Researcher: The target is a DUF2299 domain-containing protein from Sulfolobaceae. The site is largely an exposed, hydrophobic stretch of strands bordered by polar and charged groups, so a nanobody must cover the greasy part while satisfying its rim. The sequences are numbered sequentially along each chain, without an antibody scheme.

Target: MTLDQEITEWVKELGMKVEKLEGNNFFQIKVTPPLGGPSVAILRPKMEDTYYIFTIVVDIDVETQLKVLRQIMLDLMRMNVEFFLTPQGKPDKLHLARLVFADGLTKNQMLENLTLVKNAAYLAITWLKNGEDLQ

Starting nanobody: QVQLVESGGGLVQAGGSLRLSCAASGSIGMFEILGWYRQAPGKQRELVATIGNMGRTYYADSVKGRFTISRDNAKNTVYLQMNSLKPEDTAVYYCRHLHMDGLDVSDYWGQGTQVTVSS

Modeller: Every structure and binding outcome here is computed rather than measured. Each trial changes the nanobody and is compared with the reference, the best design so far.

Researcher: The first trial makes G29->D in CDR1, with D101->R and L103->T in CDR3. G29 grazes target Q88, D101 bonds to target T86 and K93, and L103 rests on target A41. How does it stack up?

Modeller: Behind the start in predicted binding. D29 hydrogen-bonds to target Q88 and T103 touches target L43, but R101 loses both the hydrogen bond and the salt bridge. Reversing a charge beside a lysine plausibly contributes.

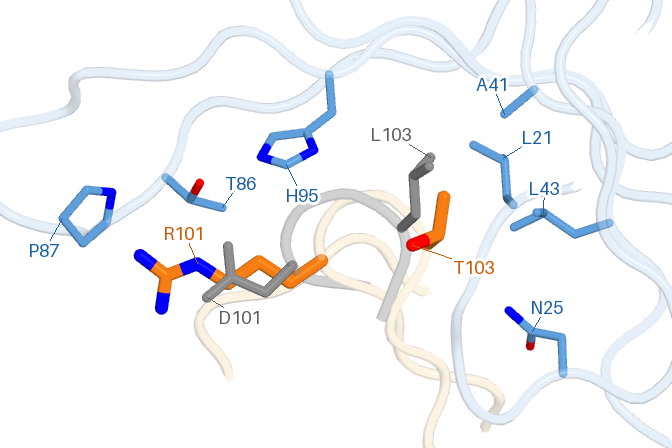
L103->T and D101->R near target A41, L43 and T86, with old side chains gray, new ones orange and target residues blue. Throughout, dashed lines are the polar contacts of just the one model drawn; a bond that most other predictions lack is treated as absent in the text.

Researcher: Next, D101->R and L103->T come with M30->G, where the methionine has no steady contact. How does that fare?

Modeller: Worse, as modelled. G30 and R101 only brush target F84, and the salt bridge is again missing. Suspicion falls on the shared pair of replacements, without separating them.

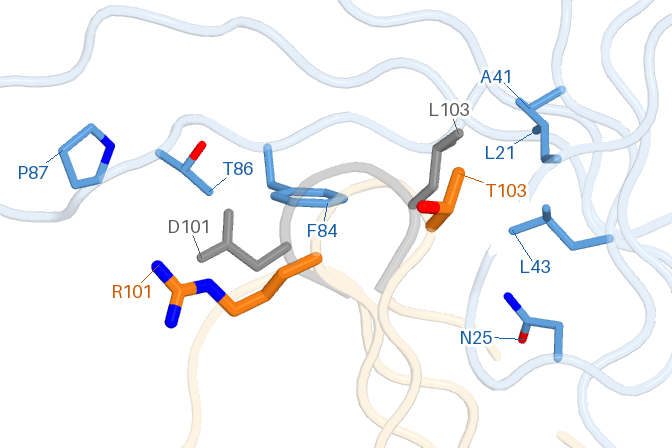
L103->T and D101->R with target A41, L43, F84 and T86.

Researcher: Take R56->F in CDR2 and V105->H in CDR3. R56 hydrogen-bonds to target N80 but lies near target R98; V105 touches target P45. True or false: these favor binding?

Modeller: True in the predictions, and this becomes the reference. F56 lies against target N80, V81 and E82, with no charge to repel the arginine. H105 hydrogen-bonds to target N24 and N25 while contacting P45 and K46, so a polar ring seems to suit that loop. Either could explain the gain. Meanwhile, binder D101 loses its hydrogen bond to target T86.

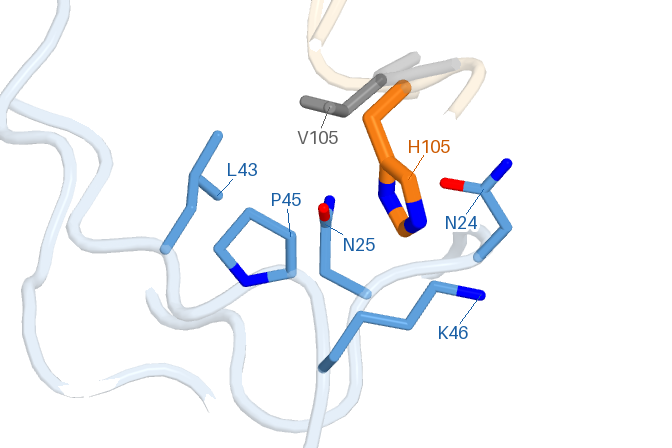
V105->H among target N24, N25, P45 and K46.

Researcher: Do M30->G and G52->L enhance affinity? M30 now grazes target F84, and G52 grazes target E82.

Modeller: No, predicted affinity is comparable, so the reference stays. G30 remains marginal. L52 reaches target E82 and L99, but contacts lost elsewhere may offset that.

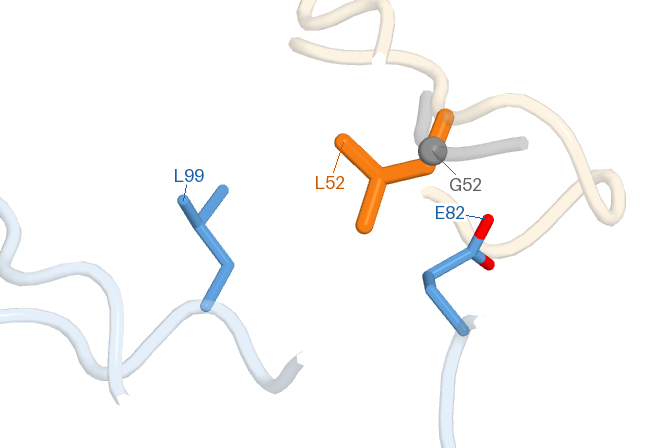
G52->L beside target E82 and L99.

Researcher: Consider F31->I, M54->L and D101->R. F31 leans on target F84, M54 on target E82 and F83, and D101 just brushes target H95. Does the variant hold on as well?

Modeller: No, its predicted hold is far weaker. L54 preserves the methionine's contacts, but I31 hardly reaches the target, R101 has no steady partner, and binder L103 leaves target A41 and L43. The damage may be spread across loops.

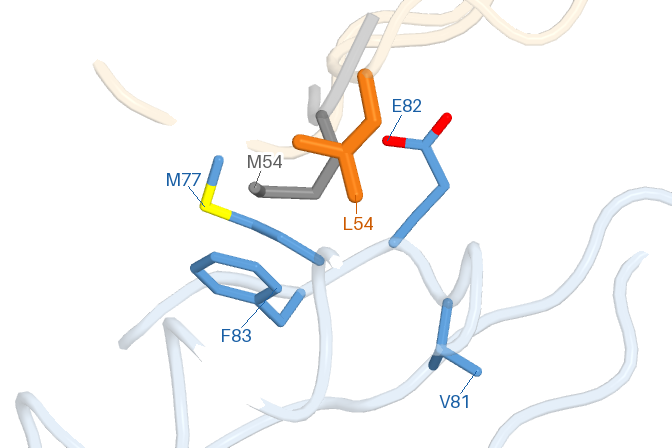
M54->L with target M77, V81, E82 and F83.

Researcher: Where do F31->Y and N53->F stand? Both old residues touch target F84, and N53's backbone bonds to target E82.

Modeller: Roughly level in the model, and neither is kept. Y31 has no steady contact, while F53 retains both interactions. A backbone hydrogen bond can survive a very different side chain.

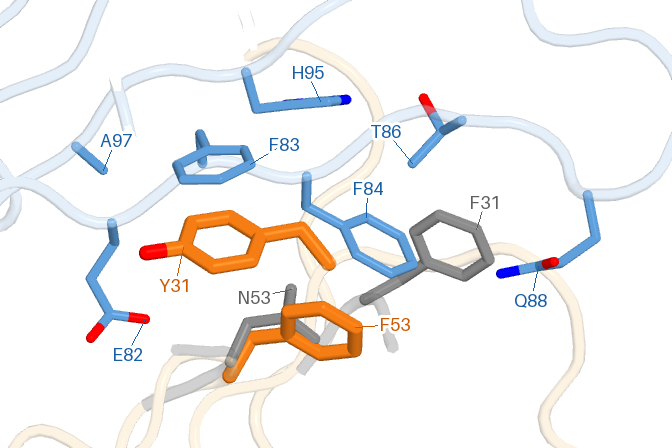
N53->F and F31->Y near target E82, F83 and F84.

Researcher: How does G55->Y with L98->D fare? G55 skims target E82; L98, in CDR3, sits against target P45 and Y51.

Modeller: Far worse computationally, with no reliable bound arrangement, so new contacts cannot be read. Putting a carboxylate against nonpolar rings could be costly, as could replacing a compact, flexible glycine.

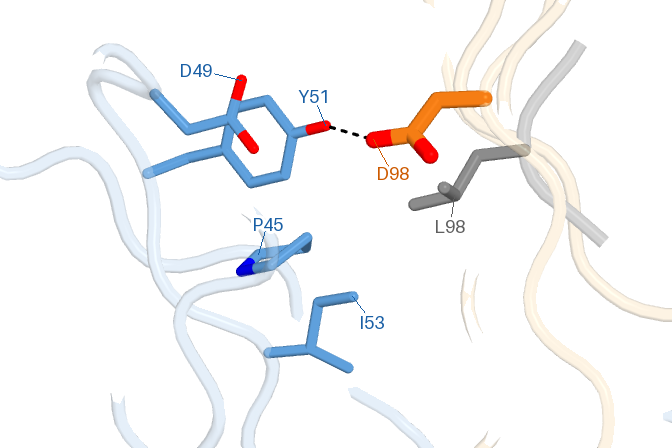
L98->D with target P45, D49, Y51 and I53.

Researcher: Now F56->V and D104->S. F56 covers target N80 through E82, and D104 hydrogen-bonds to the backbone of target N24. True or false: binding benefits?

Modeller: False; they are predicted to disfavor it. V56 makes no steady contact and S104 loses the hydrogen bond. Both may be too short to reach their partners.

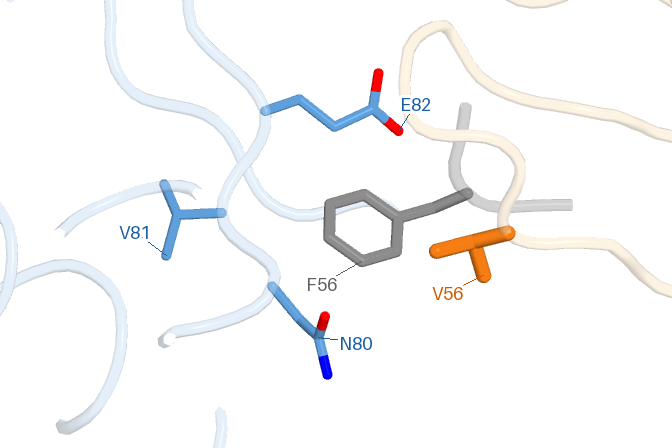
F56->V beside target N80, V81 and E82.

Researcher: F56->R and H105->V restore the starting residues at target N80 through E82 and at the N24 loop, while D104->R replaces the aspartate bonded to that loop. Is affinity enhanced?

Modeller: No, predicted affinity is diminished. R56 forms a salt bridge with target E82 but again lies near target R98. V105 touches target P45 and I53 without the histidine's hydrogen bonds, and R104 finds no partner. Losing the loop's polar contacts probably matters.

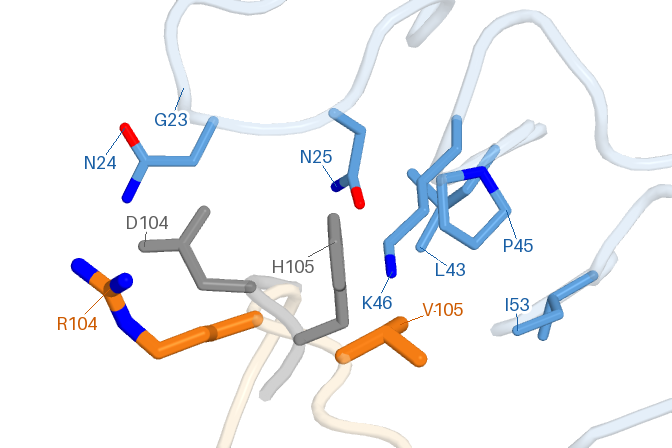
H105->V and D104->R around target N24, N25, P45 and I53.

Researcher: With L98->A and D104->Q, replacing the leucine on target P45 and Y51 and the aspartate on target N24, does the nanobody hold on as well?

Modeller: No, much less well in the model. A98 scarcely reaches target Y51, and Q104 only skims target G23 through N25. CDR3 seems to lose a hydrophobic support and a polar one together.

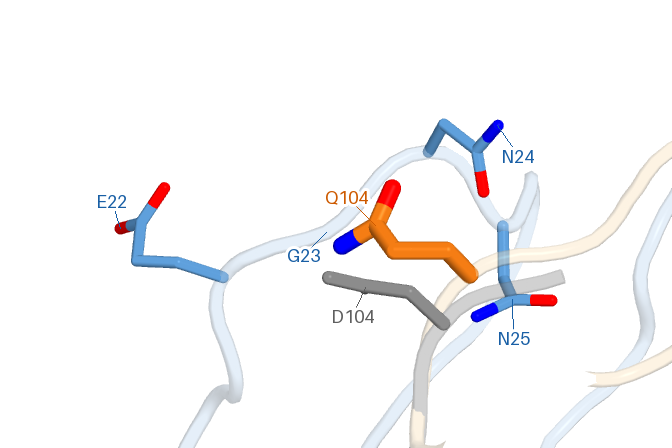
D104->Q alongside target E22, G23, N24 and N25.

Researcher: How do F31->I, M100->L and D101->R compare? F31 contacts target F84, M100 target I53 and F84, and D101 grazes target H95.

Modeller: They fall behind in predicted binding. I31 meets target F84 and H95, L100 keeps only target I53, and R101 touches nothing steadily. Every variant with that arginine has trailed, though it has never appeared alone.

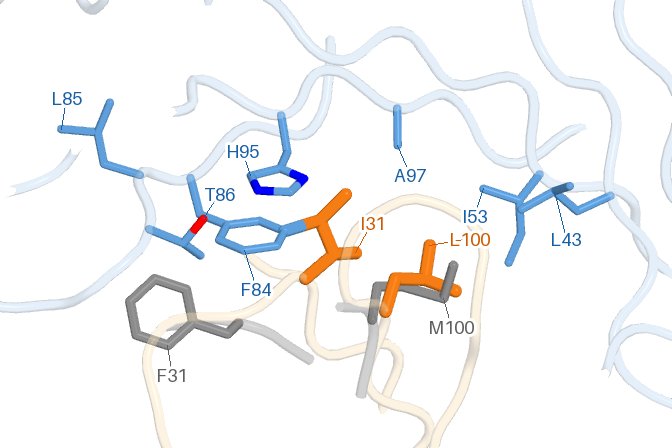
M100->L and F31->I with target I53, F84 and H95.

Researcher: How does N53->S with D104->I fare? N53 contacts target E82 and F84; D104 bonds to target N24.

Modeller: Far worse, by prediction. S53 keeps the backbone bond to target E82 but leaves F84. I104 rests on target G23 and N24, yet its side chain cannot hydrogen-bond. Aspartate appears to suit this spot, although the contacts hardly explain so large a drop.

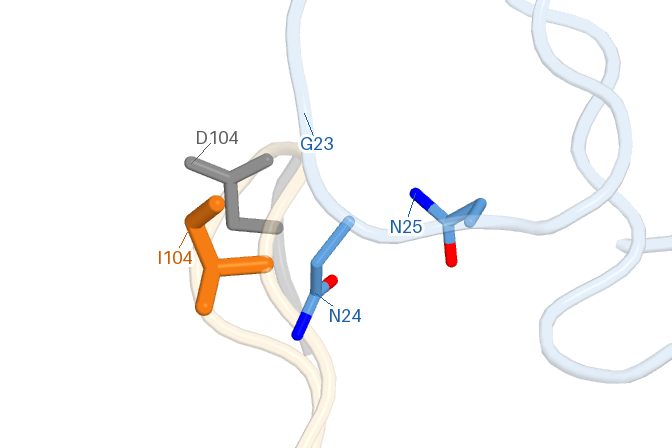
D104->I next to target G23, N24 and N25.

Researcher: Take M30->G, F31->I and M100->L. M30 grazes target F84, F31 leans on it, and M100 touches it and target I53. True or false: these favor binding?

Modeller: True, as computed, and all three enter the reference. I31 now contacts target E82, F83, H95 and A97, while L100 lies on target L43, I53 and T55. The same pair trailed alongside M30 and R101, so context matters. G30, which only skims the target, may let CDR1 settle differently, or retaining D101 may be what helps.

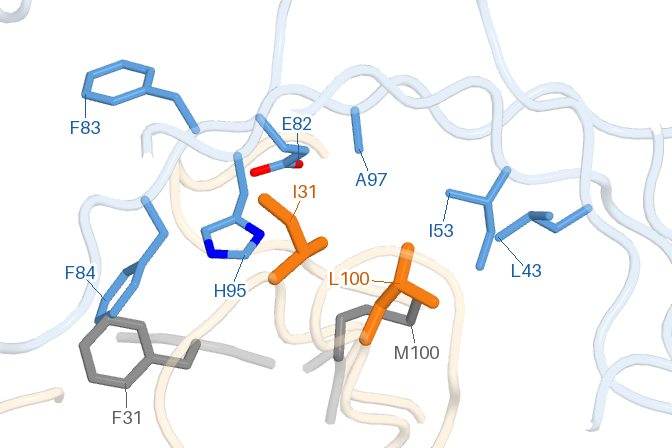
F31->I and M100->L near target L43, I53, F83 and A97, with the old binder overlaid on the new pose.

Researcher: Do M54->F and L98->W enhance affinity? M54 lies on target E82 and F83, and L98 on target P45 and Y51.

Modeller: No, predicted affinity is greatly diminished, and no dependable pose emerges. Both remain hydrophobic, so the likelier problem is that one or both rings do not fit.

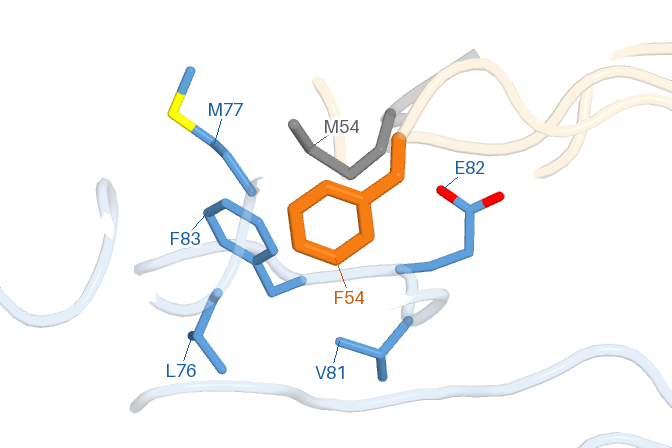
M54->F near target M77, E82 and F83, with the variant overlaid on the earlier design's pose.

Researcher: Consider G30->Y and L103->I. G30 skims target F84 and T86; L103 contacts target L21 and L43, with a backbone bond to N25. Does it hold on as well?

Modeller: No, the modelled hold is weaker. I103 keeps those contacts and Y30 just brushes target F84, but binder I31 loses target E82, F83 and A97. Bulk at position 30 may dislodge its neighbor.

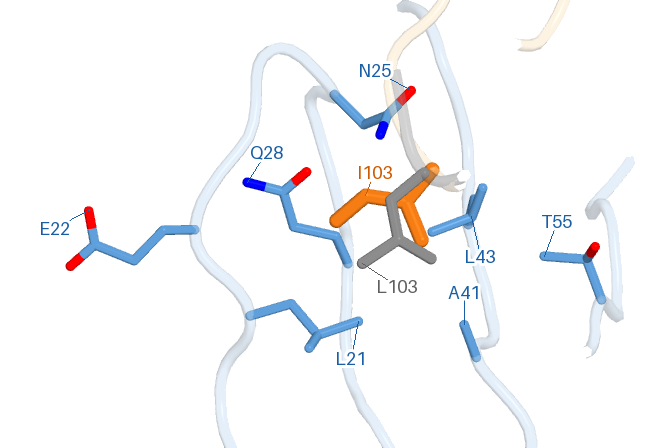
L103->I with target L21, N25, A41 and L43.

Researcher: How do F56->H and L103->Y stack up? F56 covers target N80 through E82, and L103 lies on target L21 and L43.

Modeller: Ahead in predicted binding, making this the reference. H56 keeps the ring contacts and adds hydrogen bonds to target N80 and the V81 backbone. Y103 spans target L21, A41, L43, T55 and V57, keeping the backbone bond to N25. It seems to fill a patch that threonine, leucine and isoleucine only partly cover, though the two replacements share the credit.

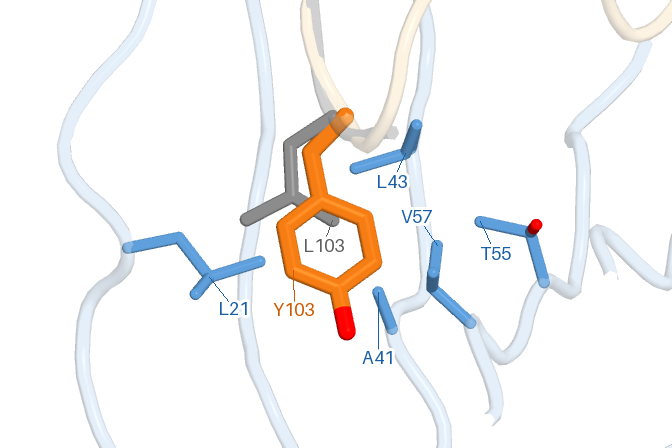
L103->Y against target L21, A41, L43, T55 and V57.

Researcher: How do G30->A, Y58->R and L98->V fare? G30 skims target F84 and T86, Y58 rests on target F101, and L98 on target P45 and Y51.

Modeller: Far worse in the predictions. A30 changes little. R58 still touches target F101 but brings positive charge near target R98, and V98 barely reaches target Y51. Repulsion and lost packing are both plausible causes.

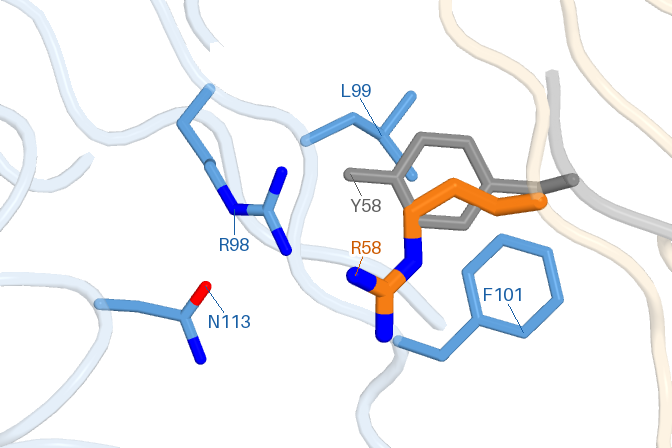
Y58->R near target R98, L99 and F101.

Researcher: Which design comes out best overall?

Modeller: The one carrying M30->G, F31->I, R56->H, M100->L, L103->Y and V105->H. Its modelled interface is confident, and its predicted binding is far better than the start's.

Final nanobody: QVQLVESGGGLVQAGGSLRLSCAASGSIGGIEILGWYRQAPGKQRELVATIGNMGHTYYADSVKGRFTISRDNAKNTVYLQMNSLKPEDTAVYYCRHLHLDGYDHSDYWGQGTQVTVSS

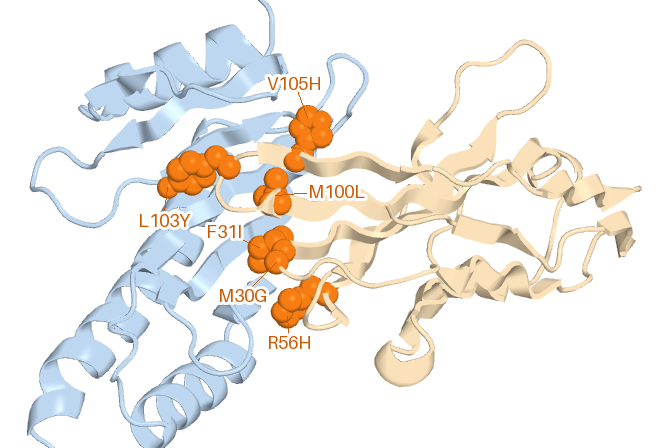
The final complex, with the target pale blue, the binder pale orange and side chains that differ from the start as orange spheres.

Researcher: What does this target want from a binder?

Modeller: The predictions favor fitted hydrophobic side chains over the strands and hydrogen-bonding ones at the rim. In CDR3, that means L98 on target P45 and Y51, L100 on target L43 and I53, and a broad ring at 103. Binder D104 and H105 engage the target's N24 loop, while R96 and D107 pair with target D49 and K46.

In CDR1, they favor I31 beside a glycine. In CDR2, the backbone at 53 and 54 bonds to target E82, and a ring at 56, ideally a polar one, covers target N80 through E82. Binder Y58 and framework L47 rest on target F101.

They disfavor arginine at binder 101, positive charge at 56 or 58 near target R98, bulk at 30, and replacing D104 or L98. Every variant that changed that leucine is predicted to bind far worse. Since replacements always came in groups, each of these preferences remains an inference.